Engineer: The target is a DUF2203 domain-containing protein from Pyrobaculum.

Target sequence: MRLFTLKEANEIIKELRPLLLPVVQTARRWDSLTPQEMEEMERQAEWLLKAAAEMGFIIRDFVNGIVDFPAVTKNGEFVYLCWKVDEPEVMFYHGPEGFRGRRRINPELFQ

Starting nanobody, numbered sequentially along the chain: QVQLVESGGGLVQPGRSLRLSCAASGYNTSLSEMAWYRQAPGKQRELVASIMLSDSKNYADSVKGRFTISRDNGKNTVYLQMNSLKPEDTAVYYCNVAGSDYWGQGTQVTVSS

Co-folded model of the target and the binder:
Amino acid sequence: MRLFTLKEANEIIKELRPLLLPVVQTARRWDSLTPQEMEEMERQAEWLLKAAAEMGFIIRDFVNGIVDFPAVTKNGEFVYLCWKVDEPEVMFYHGPEGFRGRRRINPELFQ
Amino acid sequence: QVQLVESGGGLVQPGRSLRLSCAASGYNTSLSEMAWYRQAPGKQRELVASIMLSDSKNYADSVKGRFTISRDNGKNTVYLQMNSLKPEDTAVYYCNVAGSDYWGQGTQVTVSS
Repeated sequence: MRLFTLKEANEIIKELRPLLLPVVQTARRWDSLTPQEMEEMERQAEWLLKAAAEMGFIIRDFVNGIVDFPAVTKNGEFVYLCWKVDEPEVMFYHGPEGFRGRRRINPELFQ
Repeated sequence: QVQLVESGGGLVQPGRSLRLSCAASGYNTSLSEMAWYRQAPGKQRELVASIMLSDSKNYADSVKGRFTISRDNGKNTVYLQMNSLKPEDTAVYYCNVAGSDYWGQGTQVTVSS
């Protein structure tokens, strides 16, 4: 499993945001999509899932645009750096408890 | 707007099976990683099983080989098949959109002789 630094995660989201945000906006109106719109959204989502798998980060949710990057703190704790697509940068992390338990990043804890 | 409704809980004897369902409305479960959590009295909520967008599945060690998570995208429903139930499986079971604040209200599972 690839582990990400905060810098790497923040570099990735710069390229990811313009690709993910349109899919998220479309997914939020999923109940009103034409079949063509649904199919196009599904193709875009599938491409993003393949790209995420190749790069080693995790798209958790296309409706809320939640993305996790496996990481380790300086103390050796395994965590996820966590980003929502509407957030300007990666500002939070969480353990296995998930998004609800996410805490604000202390930069001294990560590289 | 988003509703997750768990069902299928109950009182059962050890060794028996239950199937939990999580019906979603206002949300398309095929677009998110879905999870089951459980919470016993006085304990923290713990992950039981998750199903990724790729249909890859993860399980807590305590339930591996006994529980199976699945989903039916046509019904917008996620399932937890619980076999060989033990008293330590007693808890309220919650469906969750993984990594989000969307939770159901829970269904009680009680395993008692």

Analyst: Nothing here comes from an assay; structures and binding effects alike are a model's predictions.

Engineer: The first trial combines p.Asn28Ile, p.Leu31Gly, p.Leu53Phe and p.Tyr102Val, across the binder's three CDR loops. What happens?

Analyst: The starting design has no reliable placement on the target, so the old contacts are unknown. The combination is inferior by the score. It cannot be placed reliably either, so contacts offer no explanation. The start remains the template, the design on which the next trial builds.

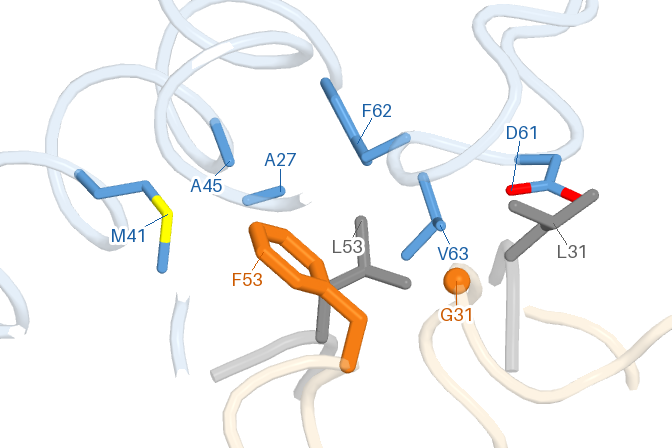
The p.Leu53Phe and p.Leu31Gly sites near target Ala27, Met41 and Phe62, with the old binder laid onto the new pose, old side chains gray, new ones orange and target residues blue. The close-ups each come from a single predicted structure, whose polar contacts are dashed; some don't hold up in repeat predictions, and the text doesn't count them.

Engineer: What about p.Gly99Tyr, at a CDR3 glycine whose contacts are unknown?

Analyst: Predicted binding is improved, and this becomes the template. The binder now has a defined pose, with Tyr99 hydrogen-bonding to target Arg60 and lying against Arg60, His94 and Gly98. A large ring with a polar tip probably supplies an anchor that glycine cannot.

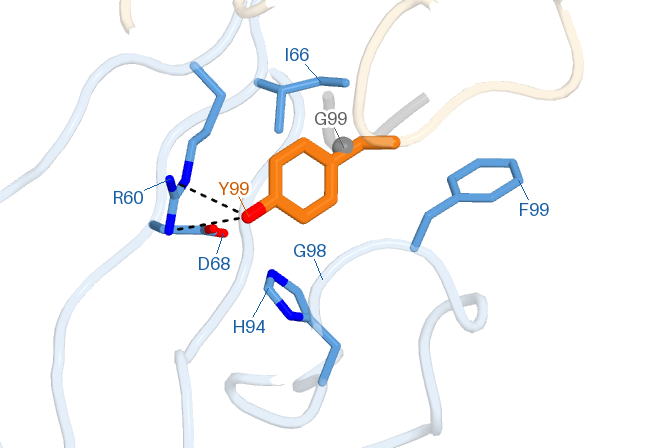
The p.Gly99Tyr site with target Arg60, His94 and Gly98.

Engineer: Then p.Tyr99Ser keeps a hydroxyl but removes the ring that meets those three residues.

Analyst: The calculation disfavors it. Ser99 instead touches target Asp61 and Ile66, hydrogen-bonding to the aspartate. The binder's framework gains contacts with target Glu97 and Arg100, while its Leu31 loses target Ala27. A short hydroxyl side chain apparently cannot replace the ring's reach and surface, so Tyr99 stays.

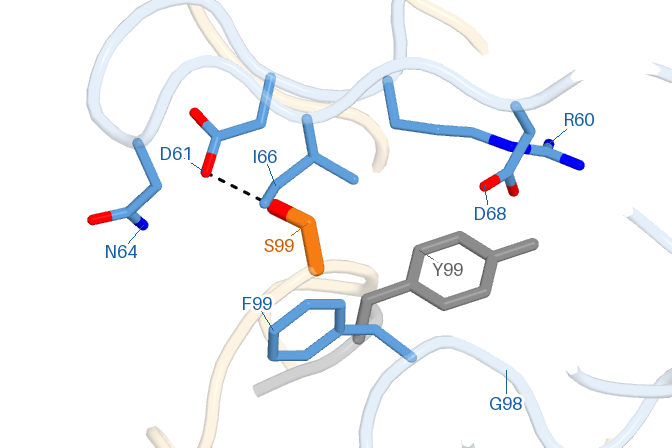
The p.Tyr99Ser site with target Arg60, Asp61 and Ile66.

Engineer: Next door, binder Ser100 only grazes target Phe99. How does p.Ser100Arg fare?

Analyst: Predicted binding is reduced. Arg100 finds no lasting partner, and binder Tyr99 loses its contact with target His94. The long, charged side chain may disturb the neighboring anchor while giving nothing back.

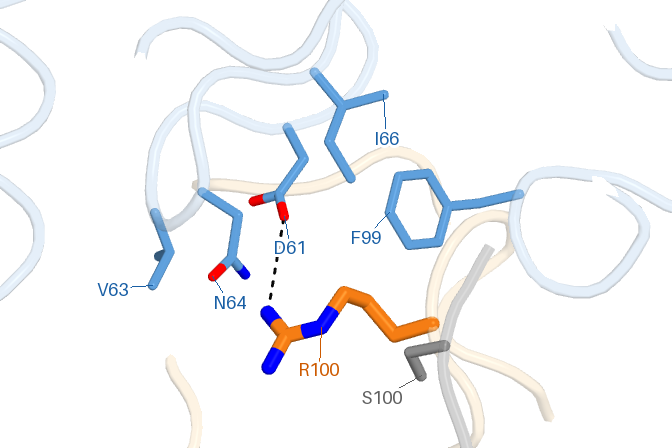
The p.Ser100Arg site with target Asn64, Ile66 and Phe99.

Engineer: In CDR2, Leu53 rests against target Leu49, Ile59 and Phe62. What does p.Leu53Phe do?

Analyst: It is far inferior by the score, and the binder's placement becomes uncertain. Phenylalanine is hydrophobic like this patch, so the likely trouble is shape: a rigid ring may need more room than is available.

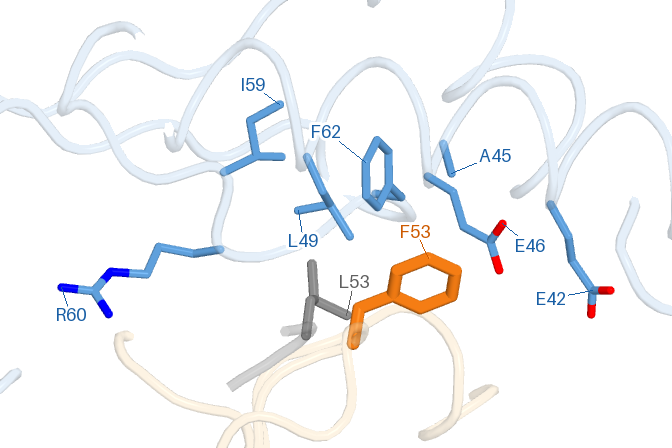
The p.Leu53Phe site with target Leu49, Ile59 and Phe62.

Engineer: And the same exchange in CDR1, p.Leu31Phe?

Analyst: Leu31 touches target Ala27, Trp30 and Val63, and shares a backbone hydrogen bond with Phe62. With the mutation, predicted binding is essentially unchanged, so the template keeps leucine. Phe31 retains all those contacts and also reaches target Met38 and Met41. This hydrophobic surface seems to accept extra bulk without rewarding it.

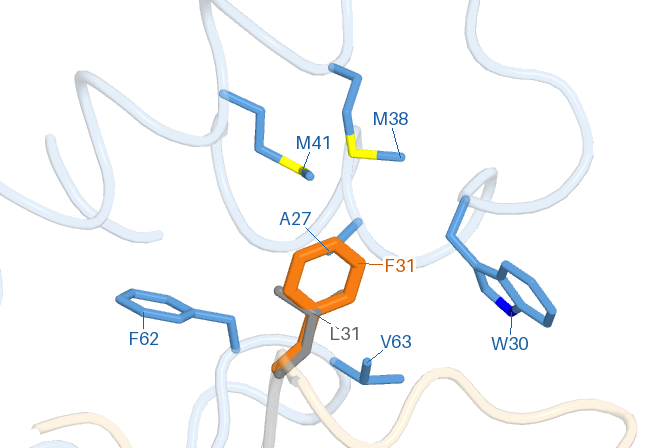
The p.Leu31Phe site with target Trp30, Met38 and Met41.

Engineer: Also in CDR1, Asn28 leans on target Trp30. Does p.Asn28Gln matter?

Analyst: The two are about level by the score, and Asn28 stays. Gln28 still meets the tryptophan, and binder Trp103 picks up target Arg100. Lengthening the amide side chain by one carbon appears to be tolerated.

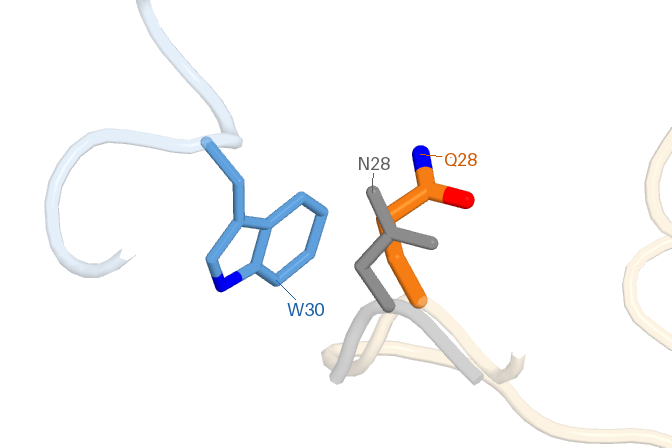
The p.Asn28Gln site with target Trp30.

Engineer: With p.Leu31Asn, an amide replaces the leucine touching target Ala27, Trp30 and Val63. What follows?

Analyst: It is disfavored by the calculation, and no dependable pose emerges. Asparagine is close to leucine in size but polar, which suggests that this patch needs a nonpolar partner.

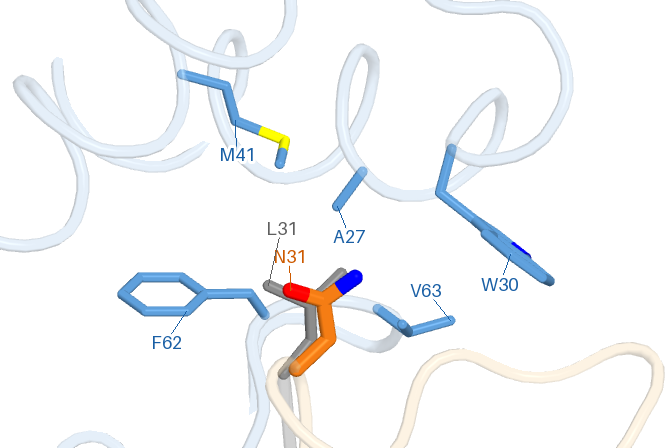
The p.Leu31Asn site with target Ala27, Trp30 and Val63.

Engineer: And p.Leu31Gln, which offers the same patch a longer amide?

Analyst: Predicted binding is reduced relative to the template. Gln31 keeps the backbone hydrogen bond with target Phe62 but loses leucine's packing. The backbone bond alone seems insufficient without a hydrophobic side chain beside it.

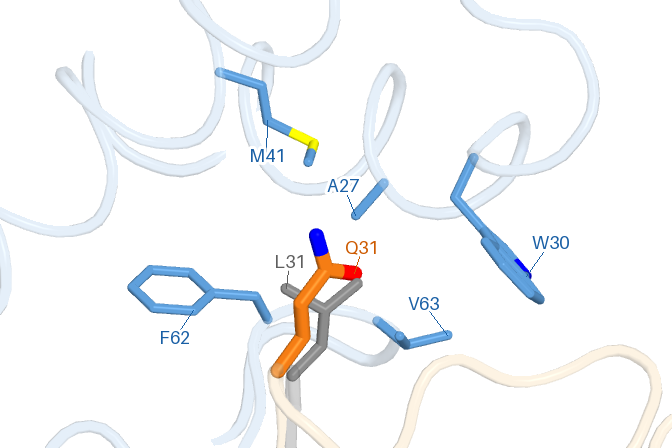
The p.Leu31Gln site with target Ala27, Phe62 and Val63.

Engineer: Back at the binder leucine facing target Leu49, Ile59 and Phe62, what comes of p.Leu53Tyr?

Analyst: The calculation strongly disfavors it, and the binder no longer has a trustworthy placement. Tyrosine fares like phenylalanine here, which points to their shared bulky ring as the likely problem.

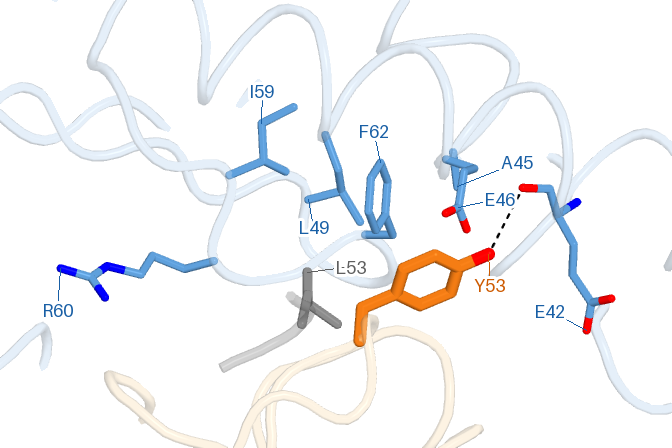
The p.Leu53Tyr site with target Leu49, Ile59 and Phe62.

Engineer: Its CDR2 neighbor Met52 just brushes target Ile58. How about p.Met52Val?

Analyst: That is inferior by the score. Val52 lightly touches target Arg60. Binder Tyr99 gains target Ile66 and binder Asp101 forms a salt bridge with target Arg100, but binder Leu53 loses target Ile59. These mixed changes do not clearly explain the result.

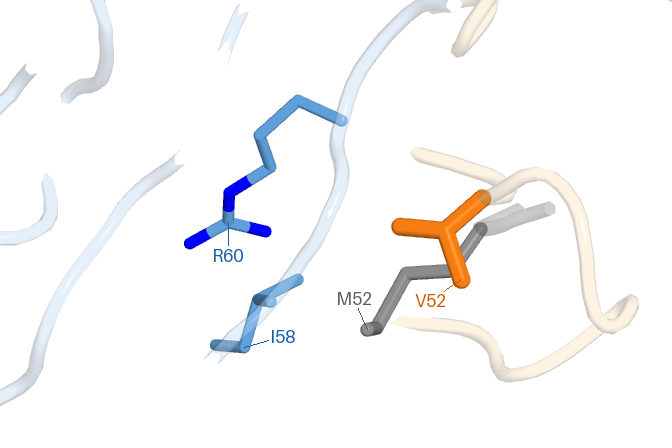
The p.Met52Val site with target Ile58 and Arg60.

Engineer: The next trial joins p.Leu31Ile, p.Ser32Gly, p.Leu53Gln and p.Ser100Thr.

Analyst: In the template, both leucines sit on their hydrophobic patches, Ser32 hydrogen-bonds to target Asp61, and Ser100 skims target Phe99. Predicted binding is greatly reduced, and the pose is unresolved. A polar glutamine facing a hydrophobic patch could contribute, but this trial cannot assign blame among four mutations.

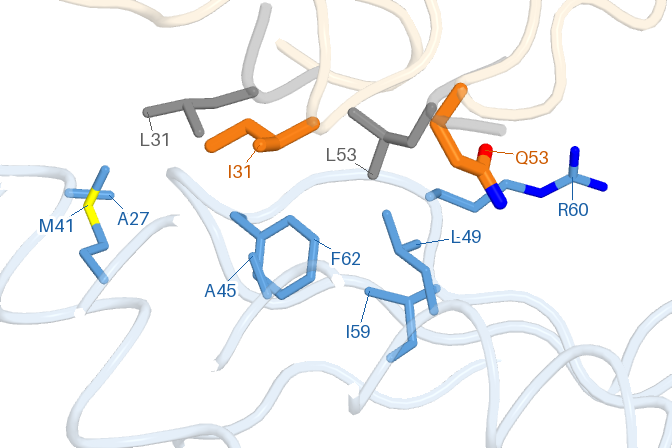
The p.Leu31Ile and p.Leu53Gln sites with target Ala27, Leu49 and Phe62.

Engineer: What does p.Ser32Gly do alone, removing the CDR1 side chain that bonds to target Asp61?

Analyst: It is far superior by the score and becomes the template. Gly32 makes only faint contact with target Arg60 and Asp61, while binder Leu31 now reaches target Met41. Glycine's small size or backbone freedom may let the loop settle better, outweighing the lost hydrogen bond. A disfavored combination can thus conceal a useful mutation.

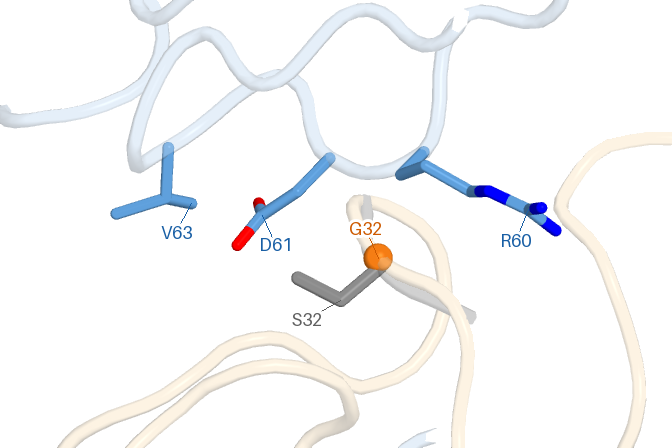
The p.Ser32Gly site with target Arg60, Asp61 and Val63.

Engineer: Binder Leu53 now touches target Leu49, Ile59, Arg60 and Phe62. What about p.Leu53Val?

Analyst: The calculation favors it, and it is carried forward. Val53 keeps only Leu49 and Phe62 of those partners. Framework Tyr37 also moves its hydrogen bond from the backbone of target Phe99 to that of Glu97. Given the aromatic results, a compact hydrophobic residue probably fits this spot more easily.

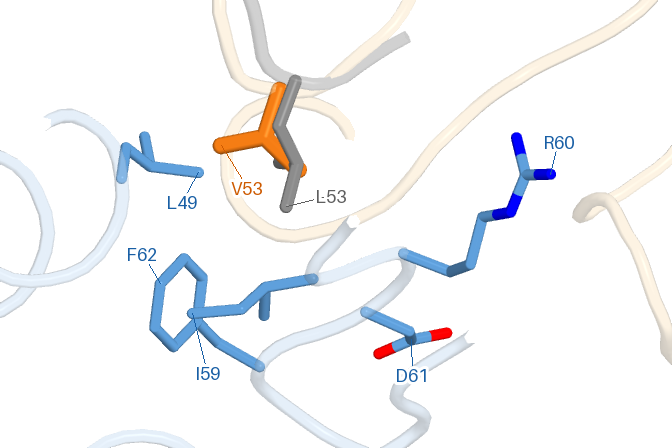
The p.Leu53Val site with target Leu49, Ile59 and Phe62.

Engineer: How do p.Thr29Ile, p.Gly32Ser, p.Val53Leu and p.Tyr99Gly fare together?

Analyst: Binder Thr29 has no stable partner, Gly32 skims target Arg60 and Asp61, Val53 meets target Leu49 and Phe62, and Tyr99 holds target Arg60, His94 and Gly98. Predicted binding is sharply reduced, with no credible pose. Undoing all three accepted mutations is the likely cause, though the effect at position 29 cannot be separated.

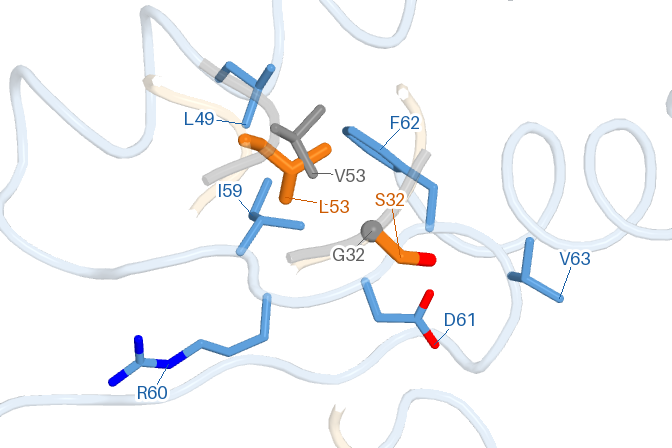
The p.Val53Leu and p.Gly32Ser sites with target Leu49, Asp61 and Phe62.

Engineer: And p.Asn28Ile by itself, where the binder leans on target Trp30?

Analyst: It is heavily disfavored by the calculation. Ile28 still touches Trp30, but the binder shifts. Its Val2 and Tyr27 gain contacts around target Trp30 and Leu33, while Tyr27 loses its hydrogen bond to target Asp61, and both Tyr27 and Leu31 leave target Val63. Since glutamine is tolerated here, a branched, nonpolar side chain may draw CDR1 into a poorer arrangement.

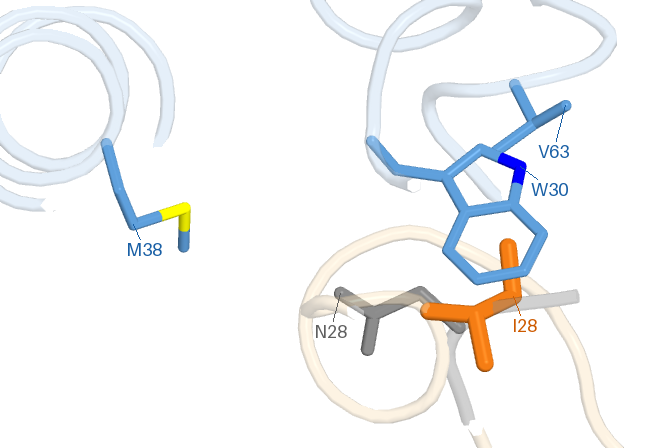
The p.Asn28Ile site with target Trp30, Met38 and Val63.

Engineer: Another trial pairs p.Ser54Thr and p.Asp55Gly in CDR2 with p.Ser100Thr and p.Tyr102Glu in CDR3.

Analyst: Ser54 grazes target Leu49, and the other three have no persistent contact in this template. Predicted binding is improved, and all four mutations are kept. Thr54 sits more fully against Leu49, Thr100 brushes target Asn64 and Ile66, and Gly55 and Glu102 have no steady partners. The added methyl at position 54 may help, but no trial isolates it.

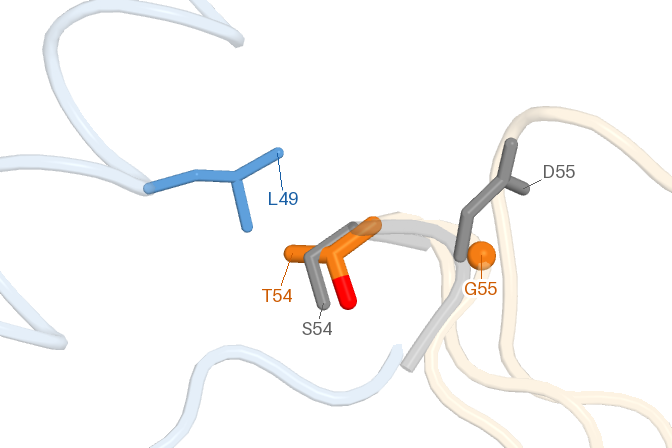
The p.Ser54Thr and p.Asp55Gly sites with target Leu49.

Engineer: On this template, what does p.Tyr99Gly do, taking the ring away from target Arg60, His94 and Gly98?

Analyst: The result is far inferior by the score. Gly99 makes only glancing contact with target Ile66 and Phe99, the tyrosine's hydrogen bond is gone, and binder Tyr37 no longer rests on target Phe99. The tyrosine appears to remain an anchor even with the other gains in place.

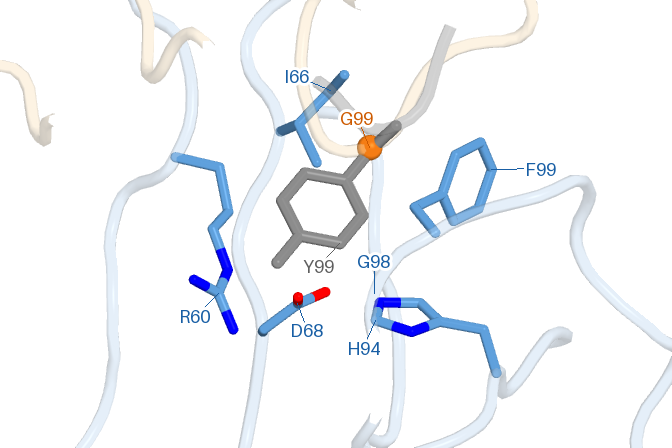
The p.Tyr99Gly site with target Arg60, His94 and Phe99.

Engineer: Which design is best overall?

Analyst: The one carrying p.Ser32Gly, p.Leu53Val, p.Ser54Thr, p.Asp55Gly, p.Gly99Tyr, p.Ser100Thr and p.Tyr102Glu. It is far superior to the start by the score, and its interface is confidently predicted.

Final sequence: QVQLVESGGGLVQPGRSLRLSCAASGYNTSLGEMAWYRQAPGKQRELVASIMVTGSKNYADSVKGRFTISRDNGKNTVYLQMNSLKPEDTAVYYCNVAYTDEWGQGTQVTVSS

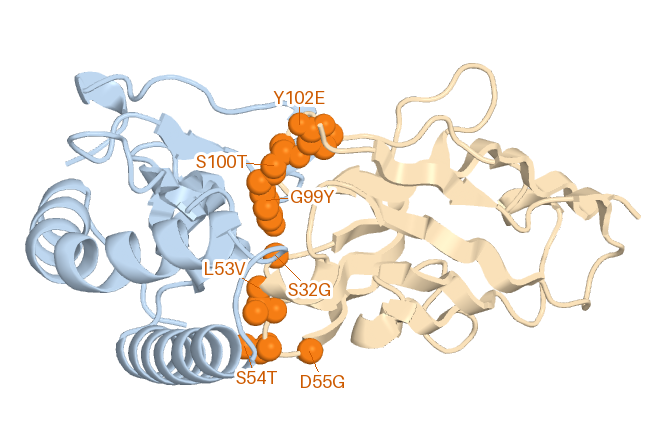
The whole final complex, with the target pale blue, the binder pale orange and side chains that differ from the start as orange spheres.

Engineer: What does this target want from a binder?

Analyst: The predictions favor a binder that grips the target from Arg60 to Val63 and covers the hydrophobic patches nearby. At binder position 99 they favor tyrosine, which bonds to target Arg60 and lies against His94 and Gly98. Position 31 suits leucine or phenylalanine, facing target Ala27, Met41 and Val63, with glycine beside it at 32. Position 53 suits a compact valine against target Leu49 and Phe62, and position 28 an amide beside target Trp30.

Other modelled contacts are not tested individually. Binder Glu33 forms a salt bridge and a backbone hydrogen bond with target Arg60, Tyr27 bonds to target Asp61, and Thr54 covers target Leu49. In the framework, Tyr37 and Trp103 meet target Phe99, and Gln44 bonds to target Arg100.

On the binder, the predictions disfavor aromatic rings at 53, polar amides at 31, small residues at 99, isoleucine at 28, valine at 52 and arginine at 100. They seem to reward a side chain that lets its whole loop sit well more than one that simply adds contacts.